# Designing a nanobody against an acylphosphatase-like domain

This site posed a problem of mixed chemistry: its strands and loops set greasy side chains beside acids, bases and backbone groups, so a binder had to cover nonpolar surface without stranding polar atoms. The target was an acylphosphatase-like domain-containing protein from Rhodobacterales. All structures and binding effects described here were computed, not measured.

Target sequence: MQMAASEATEHFRITGDVGAAGFAAWITRHARKLGLRGAVLAQDAGQIDVIASGPPDLLDALSLGCSLGPQEVWVEKIERTPATALRVNDFSSMPA

Starting nanobody: EVQLVESGGGLVQAGGSLRLSCVASGIDLSINIVAWYRQPPGNERDWVATIFDDFISYADSVKGRFTVSRDNAKNTLYLQMNSLEPEDTATYYCWDFNSRIWGQGTLVTVSS

Predicted structure:
């Protein structure tokens, strides 16, 4: 764990009953409030993939937020793995 | 200027295979977040697969049948489609998350 590091990039694989419309947008809104960069990469009924960059403590906060989620989803597991640094400037969702 | 050009679509019988290509210019596909989407006739675009670095994710409907790969020397993204079904009929697009650009699409028609 890097206590002094200001930024890391991680891939989140979120599994469960997570295909509800609007969960990707919900994740996007929460990541933006935290000031993270990244994207929701993919969503279907059983999984959502997220890539996020920022301070490790804020990545922890995003992971916790996703695990609680909005009422219409049920998150069973979030797997976090280190990932290549992002070249995006904001946090976006999948195209509509 | 960014451009994505899909190719490789056509008419194929159920059970058959096709390989689609997405050739990029103005961006470097090796470091970008890139995805395949498809739009069945009369329907909205559906996510198919996403690749970023070593991470690849597939929609449940195509897992085990479709494979994404990338040739960095040619700046090209591929979609290998095996065991095609009539419900795979769609226009297939590549999408670049960084530039938010779609390609023009390539039509795949799977007949029974």
């Amino acid at each position: 764990m890097q206590m002094a590091a200001s930024e890391a990039t991680e891939h989140f694989r979120i599994t469960g009953d997570v295909g509800a419309a609007g969960f990707a947008a919900w994740i996007t809104r929460h990541a933006r409030k935290l000031g993270l960069r990244g994207a929701v990469l993919a969503q279907d009924a059983g999984q959502i993939d997220v890539i996020a960059s920022g301070p490790p403590d804020l990545l922890d906060a995003l992971s916790l937020g996703c695990s609680l989620g909005p009422q219409e989803v049920w998150v069973e597991k979030i797997e976090r793995t280190p990932a290549t640094a992002l070249r995006v400037n904001d946090f976006s969702s999948m195209p509509a | 200027e960014v451009q994505l050009v899909e190719s490789g679509g056509g008419l194929v019988q159920a059970g058959g295979s096709l390989r689609l290509s997405c050739v990029a210019s103005g961006i470097d596909l090796s470091i970008n977040i890139v995805a395949w989407y498809r739009q069945p006739p009369g329907n909205e675009r559906d996510w198919v697969a996403t690749i970023f670095d070593d991470f690849i994710s597939y929609a449940d409907s195509v897992k085990g049948r479709f494979t994404v790969s990338r040739d960095n020397a040619k700046n090209t993204l591929y979609l290998q489609m095996n065991s095609l079904e009539p419900e795979d009929t769609a226009t297939y697009y590549c999408w670049d998350f960084n530039s938010r650009i779609w390609g023009q699409g390539t039509l795949v028609t799977v007949s029974s």

Numbering is sequential along each chain, not an antibody scheme, and residues are the nanobody's unless labelled as the target's. Each round modified the baseline, the best design up to that point.

## Round 1: Glu56, Tyr57, Tyr98

This round put glutamate in place of Ile56 and tyrosine in place of both Ser57 and Asn98. Ile56 had no stable contact, Ser57 hydrogen-bonded to target Gln47 and Asp49, and Asn98 grazed target Arg87 and Val88.

Computed binding went down. Tyr57 bonded to target His11 and Tyr98 rested against target Arg87 and Val88, but Phe55 lost its own contact with that histidine. The ring at 57 may have crowded its neighbour, though no mutation was tested alone.

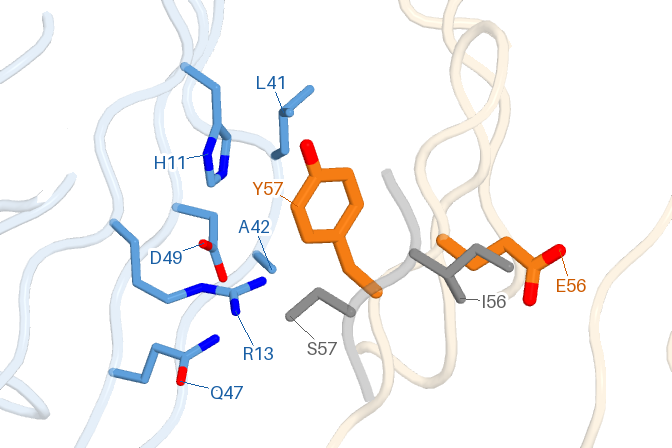
Tyrosine at 57 and glutamate at 56 with target His11, Leu41 and Asp49; old side chains are gray, new ones orange and target residues blue. Only one of the repeated predictions is pictured each time, with dashes for its possible hydrogen bonds; the text follows the consensus of the predictions, so the two can differ.

## Round 2: Leu32, Asp50, Lys97

Leucine went in place of Asn32, aspartate in place of Thr50 and lysine in place of Phe97. Asn32 made no lasting contact, Thr50 bonded to the backbone of target Leu41, and Phe97 lay against target Ala39 and Leu41.

The variant ranked far lower, and no reliable binding mode emerged. Either new charge could have been costly beside that nonpolar leucine.

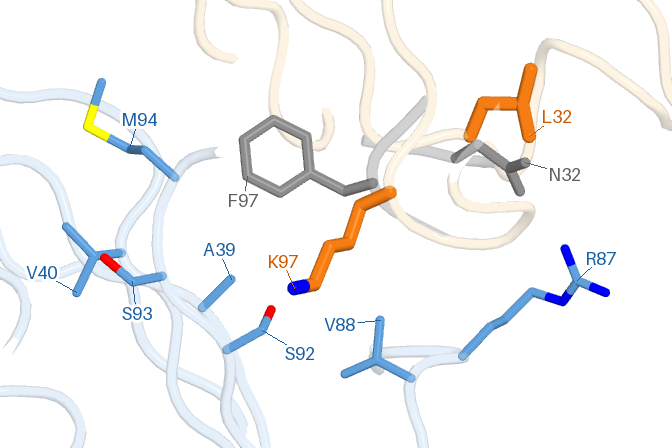
Lysine at 97 and leucine at 32, overlaid on the earlier design's pose, with target Ala39, Arg87 and Met94.

## Round 3: Tyr52, Leu55, Tyr56

CDR2 received tyrosine in place of Phe52, leucine in place of Phe55 and tyrosine in place of Ile56. Phe52 sat against target Ile51, Thr84 and Leu86, Phe55 touched target His11, and Ile56 was unengaged.

This design was predicted to bind more tightly and became the baseline. Tyr52 kept the ring's contacts and added a hydrogen bond to the backbone of target Thr84. Leu55 reached target Leu41 as well as His11, while Tyr56 brushed target Arg13. The added bond plausibly helped, but the credit belonged to the set.

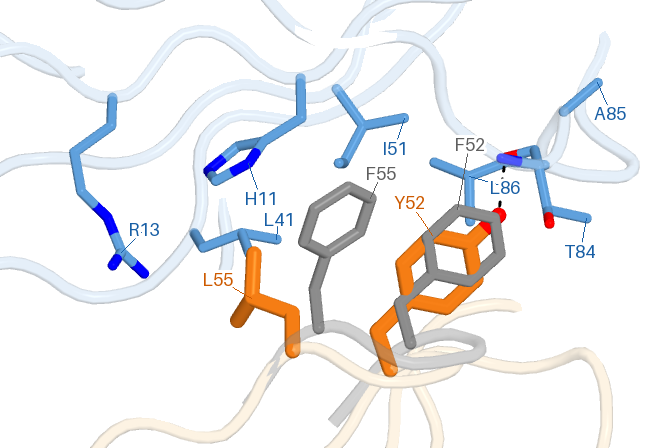
Tyrosine at 52 and leucine at 55 with target His11, Leu41, Ile51, Thr84 and Leu86.

## Round 4: Arg97

The only mutation was arginine in place of Phe97, a CDR3 residue then nestled among target Ala39, Val88, Ser92 and Met94.

Computed binding fell sharply, and the complex could not be modelled with confidence. A long, positively charged side chain probably fitted this largely nonpolar patch poorly.

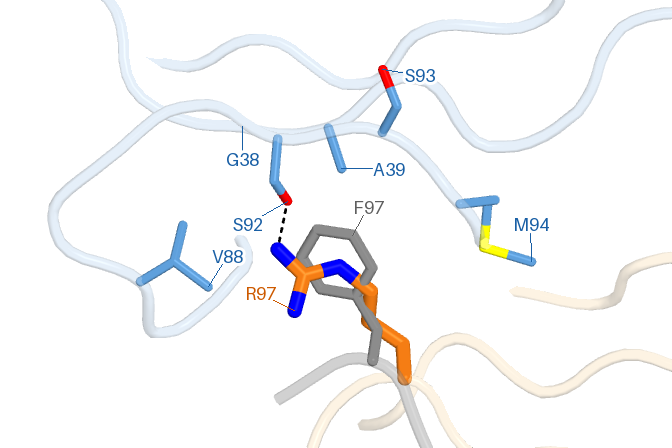
Arginine at 97 with target Ala39, Val88, Ser92 and Met94.

## Round 5: Ser33

CDR1 took serine in place of Ile33, which had pressed against target Leu41 and Leu86.

The mutation was predicted to weaken binding. Serine hardly reached either leucine, suggesting that isoleucine's nonpolar bulk had filled useful space.

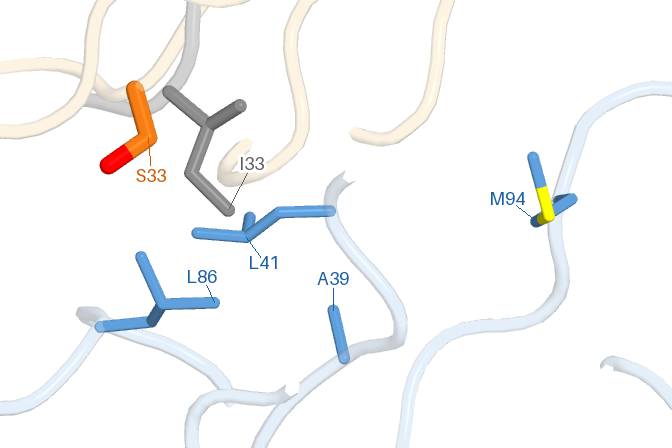
Serine at 33 with target Leu41 and Leu86.

## Round 6: Phe52, Phe55

Phenylalanine returned in place of both Tyr52 and Leu55. Tyr52 had combined packing with its bond to the target's Thr84 backbone, and Leu55 had touched target His11 and Leu41.

The pair ranked lower. Phe52 lost that bond, and Phe55 traded target Leu41 for Ala83. Since Tyr56 remained, at least one of the other two mutations from round 3 evidently mattered.

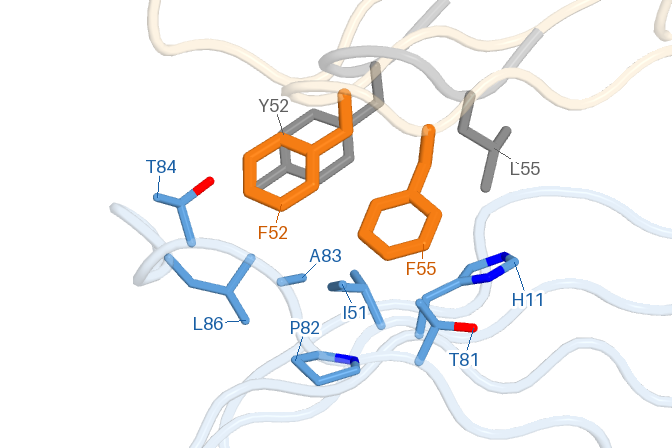
Phenylalanine at 52 and 55 with target His11, Ile51, Ala83 and Leu86.

## Round 7: Ile55

Isoleucine was tried in place of Leu55, which contacted target His11 and Leu41.

Computed binding went up, making this the baseline. Ile55 itself touched only target His11, but the Tyr56 backbone now bonded to target Arg13, and Thr50 regained a bond to the target's Leu41 backbone that had lapsed in round 3. Beta-branched residues favor extended backbones, so isoleucine may have positioned its neighbours better.

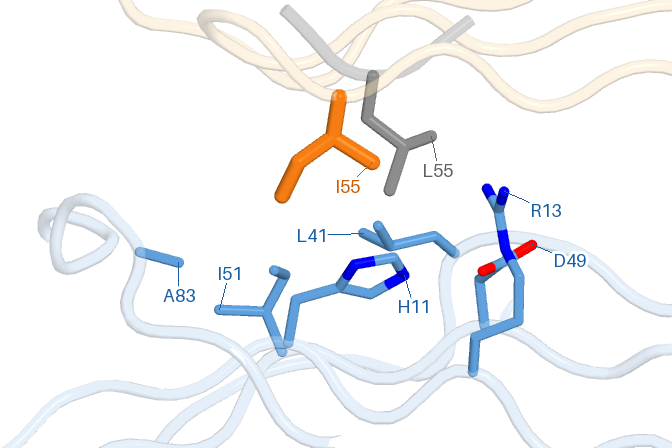
Isoleucine at 55 with target His11, Arg13 and Leu41.

## Round 8: Leu33, Phe55, His97

This round combined leucine in place of Ile33, phenylalanine in place of Ile55 and histidine in place of Phe97. The old residues rested, respectively, on the target's two leucines (Leu41 and Leu86), its His11 and its Met94.

The combination was expected to reduce affinity greatly. Leu33 kept both leucines, Phe55 spread onto target Leu41 and Asp49, and His97 left target Met94 for Ala39 and Ser92. Bonds from Tyr56 and Ser57 to target Arg13 disappeared, perhaps because CDR2 shifted, but no single cause could be assigned.

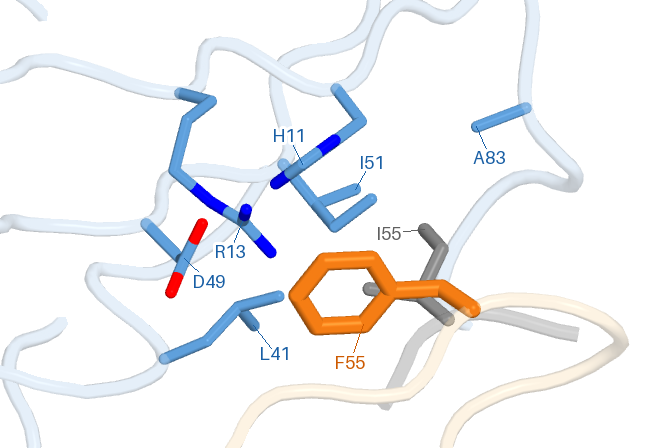
Phenylalanine at 55 with target His11, Arg13, Leu41 and Asp49.

## Round 9: Thr56

Threonine went in place of Tyr56, whose backbone bonded to target Arg13.

Computed binding was essentially unchanged, and the baseline stayed. Thr56 made the same backbone bond, so the ring appeared dispensable.

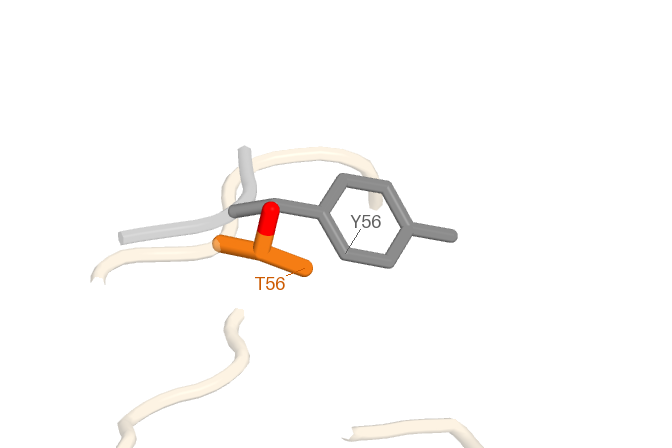
Threonine at 56, with no target residue near enough to draw.

## Round 10: Lys31

CDR1 received lysine in place of Ile31, which by then only skimmed target Arg87.

The variant ranked about level and was not kept. Lys31 brought a like charge near that arginine, but water may have screened the repulsion at the interface's edge.

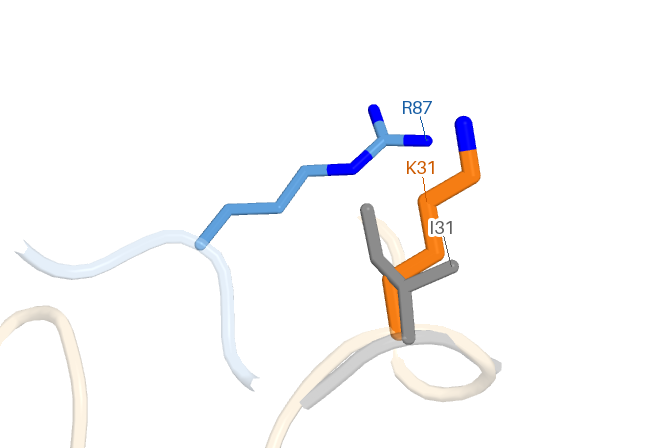
Lysine at 31 with target Arg87.

## Round 11: Thr97

Threonine was put in place of Phe97, whose ring lay on target Met94.

This variant was predicted to bind more weakly. Thr97 scarcely reached the methionine and apparently offered nothing in exchange, although Trp95 moved into contact with it.

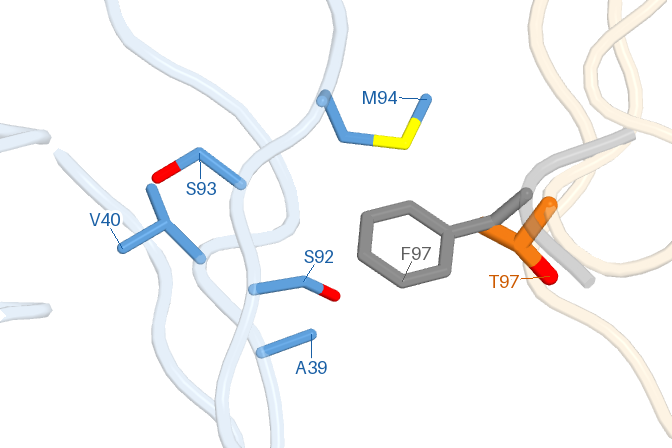
Threonine at 97 with target Ala39, Ser92 and Met94.

## Round 12: Thr56, Gly57, Asp97

The mutations were threonine in place of Tyr56, glycine in place of Ser57 and aspartate in place of Phe97. Tyr56 and Ser57 bonded to target Arg13, Ser57 also to target Asp49, and Phe97 covered target Met94.

Computed binding held roughly steady, leaving the baseline in place. Positions 56 and 57 lost their bonds, while Asp97 bonded to target Ser92, and Tyr52 and Ile55 gained contact with target Leu41. Gains may have offset losses, so aspartate's own effect remained unknown.

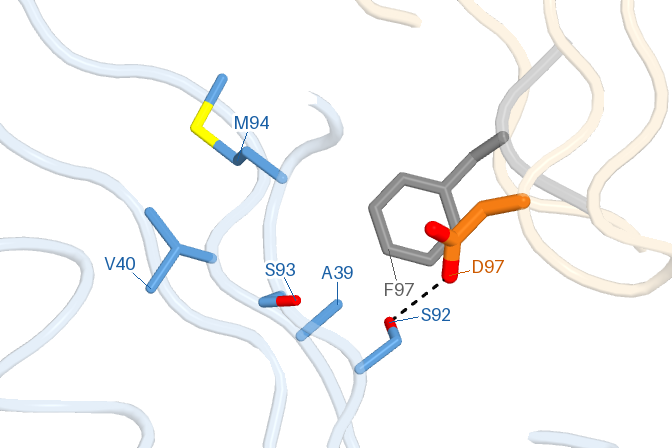
Aspartate at 97 with target Ala39, Ser92 and Met94.

## Round 13: Ala57, Ser98

Alanine went in place of Ser57 and serine in place of Asn98. Ser57 bonded to target Arg13 and Asp49, whereas Asn98 only brushed target Arg87 and Val88.

The pair was expected to enhance affinity and was carried forward. Ala57 made only glancing contacts, Ser98 had no steady partner, and Trp95 gained contact with target Met94. These contacts did not clearly explain the improvement; possibly serine's bonds at 57 had not repaid the cost of shedding water.

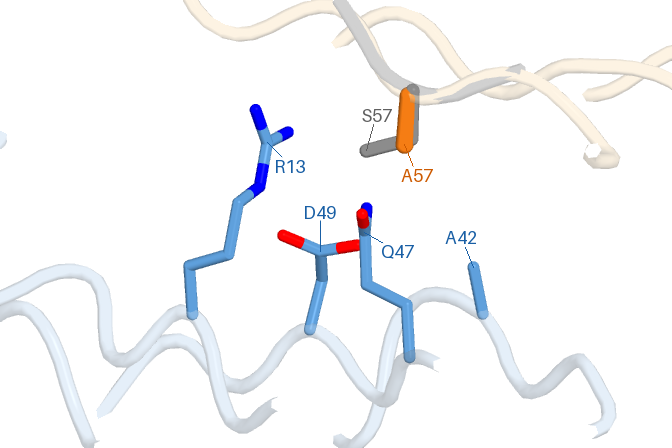
Alanine at 57 with target Arg13, Ala42, Gln47 and Asp49.

## Round 14: Val56, Tyr97

This round placed valine at Tyr56 and tyrosine at Phe97. Tyr56 held target Arg13 through its backbone, and Phe97 lay against target Leu41 and Met94.

The design ranked lower. Val56 preserved the backbone bond, while Tyr97 bonded to the backbone of target Val40 and Leu41 but left Met94. That trade may have been unfavorable, though valine could also have contributed.

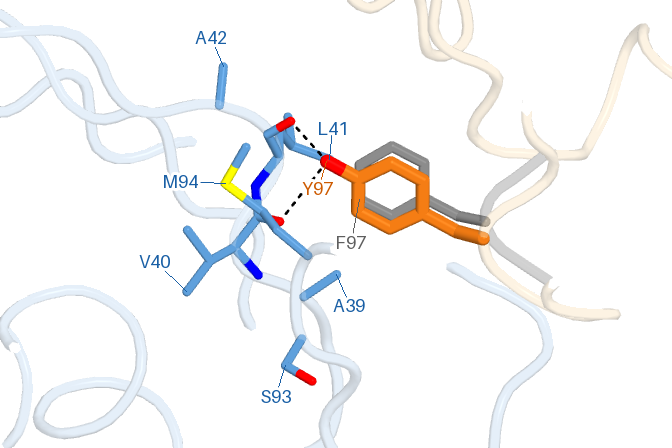
Tyrosine at 97 with target Ala39, Val40, Leu41 and Met94.

## Round 15: Ile50

CDR2 took isoleucine in place of Thr50, which bonded to the backbone of target Leu41.

Computed binding dropped steeply. Ile50 touched target Ala42 but could not make that bond, and Phe97 lost target Leu41. Extra bulk against an unpaired backbone group was a likely cause, since the bond's absence alone had been tolerated in round 3.

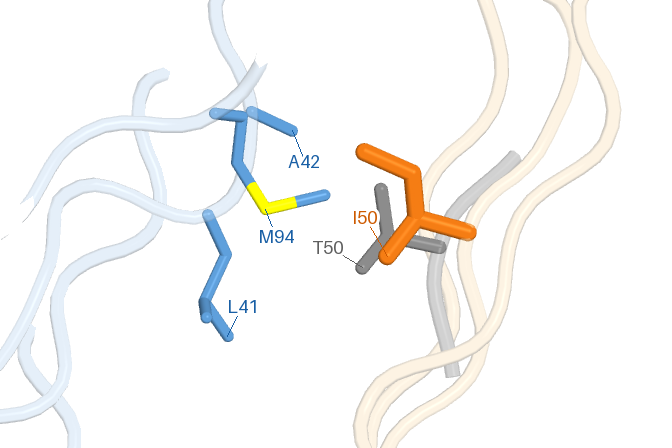
Isoleucine at 50 with target Leu41, Ala42 and Met94.

## Round 16: Thr56, Ser57, Lys100

Threonine went in place of Tyr56, serine in place of Ala57 and lysine in place of Arg100. Tyr56 bonded to target Arg13, Ala57 sat lightly near target Asp49, and Arg100, in CDR3, bonded to the backbone of target Ser93.

Together they were predicted to weaken binding. Thr56 kept its bond and Ser57 gained one to target Asp49, but Lys100 merely grazed target Ser92. As threonine had been neutral in round 9, the other two mutations were likelier causes.

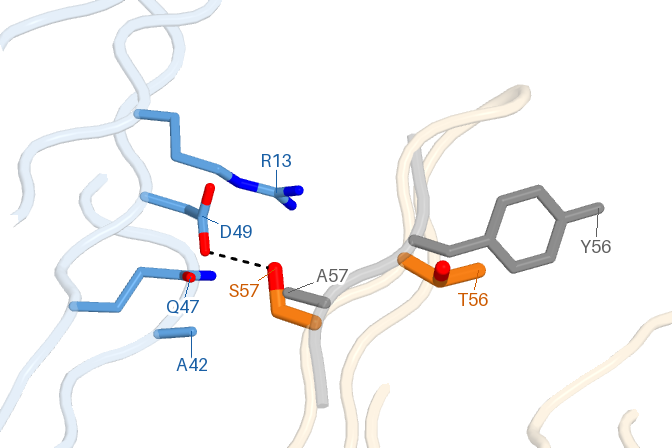
Serine at 57 and threonine at 56 with target Arg13, Gln47 and Asp49.

## The best design

The round 13 design was best overall and ranked far higher than the start, with a confidently predicted interface. It carried Tyr52, Ile55, Tyr56, Ala57 and Ser98.

Final nanobody: EVQLVESGGGLVQAGGSLRLSCVASGIDLSINIVAWYRQPPGNERDWVATIYDDIYAYADSVKGRFTVSRDNAKNTLYLQMNSLEPEDTATYYCWDFSSRIWGQGTLVTVSS

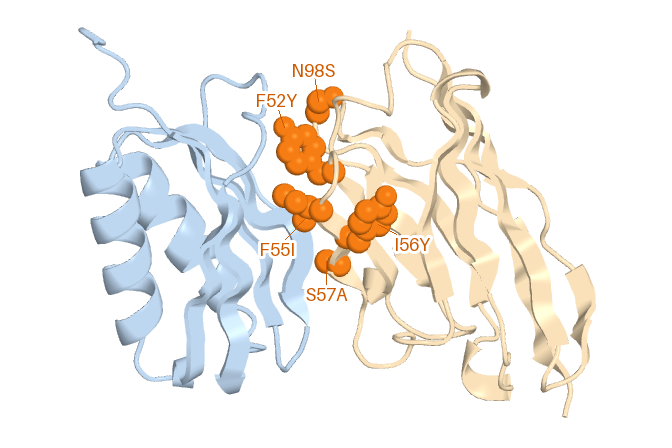
The whole final complex, with the target pale blue, the nanobody pale orange and side chains that differ from the start as orange spheres.

## What this target wants

The predictions favored nonpolar cover for the target's Leu41, Leu86 and Met94, supplied by Ile33 and Phe97. Trp95 and the framework residues Tyr37 and Trp102 gathered around target Pro95, and Trp47 lay on target Ala42 to Asp44, although none of these four was varied.

The favored polar contacts mostly involved backbone atoms: a small hydroxyl at 50 for target Leu41, tyrosine at 52 for target Thr84 to Leu86, the backbone of 56 for target Arg13, and arginine at 100 for target Ser93. Isoleucine was preferred at 55, against target His11, and a small side chain appeared to suit 57. Positions 31 and 56 tolerated change.

The predictions argued against positive charge at 97, nonpolar bulk at 50 and a small polar residue at 33. Extra side-chain hydrogen bonds were no guarantee of tighter predicted binding, particularly when they displaced nonpolar contact.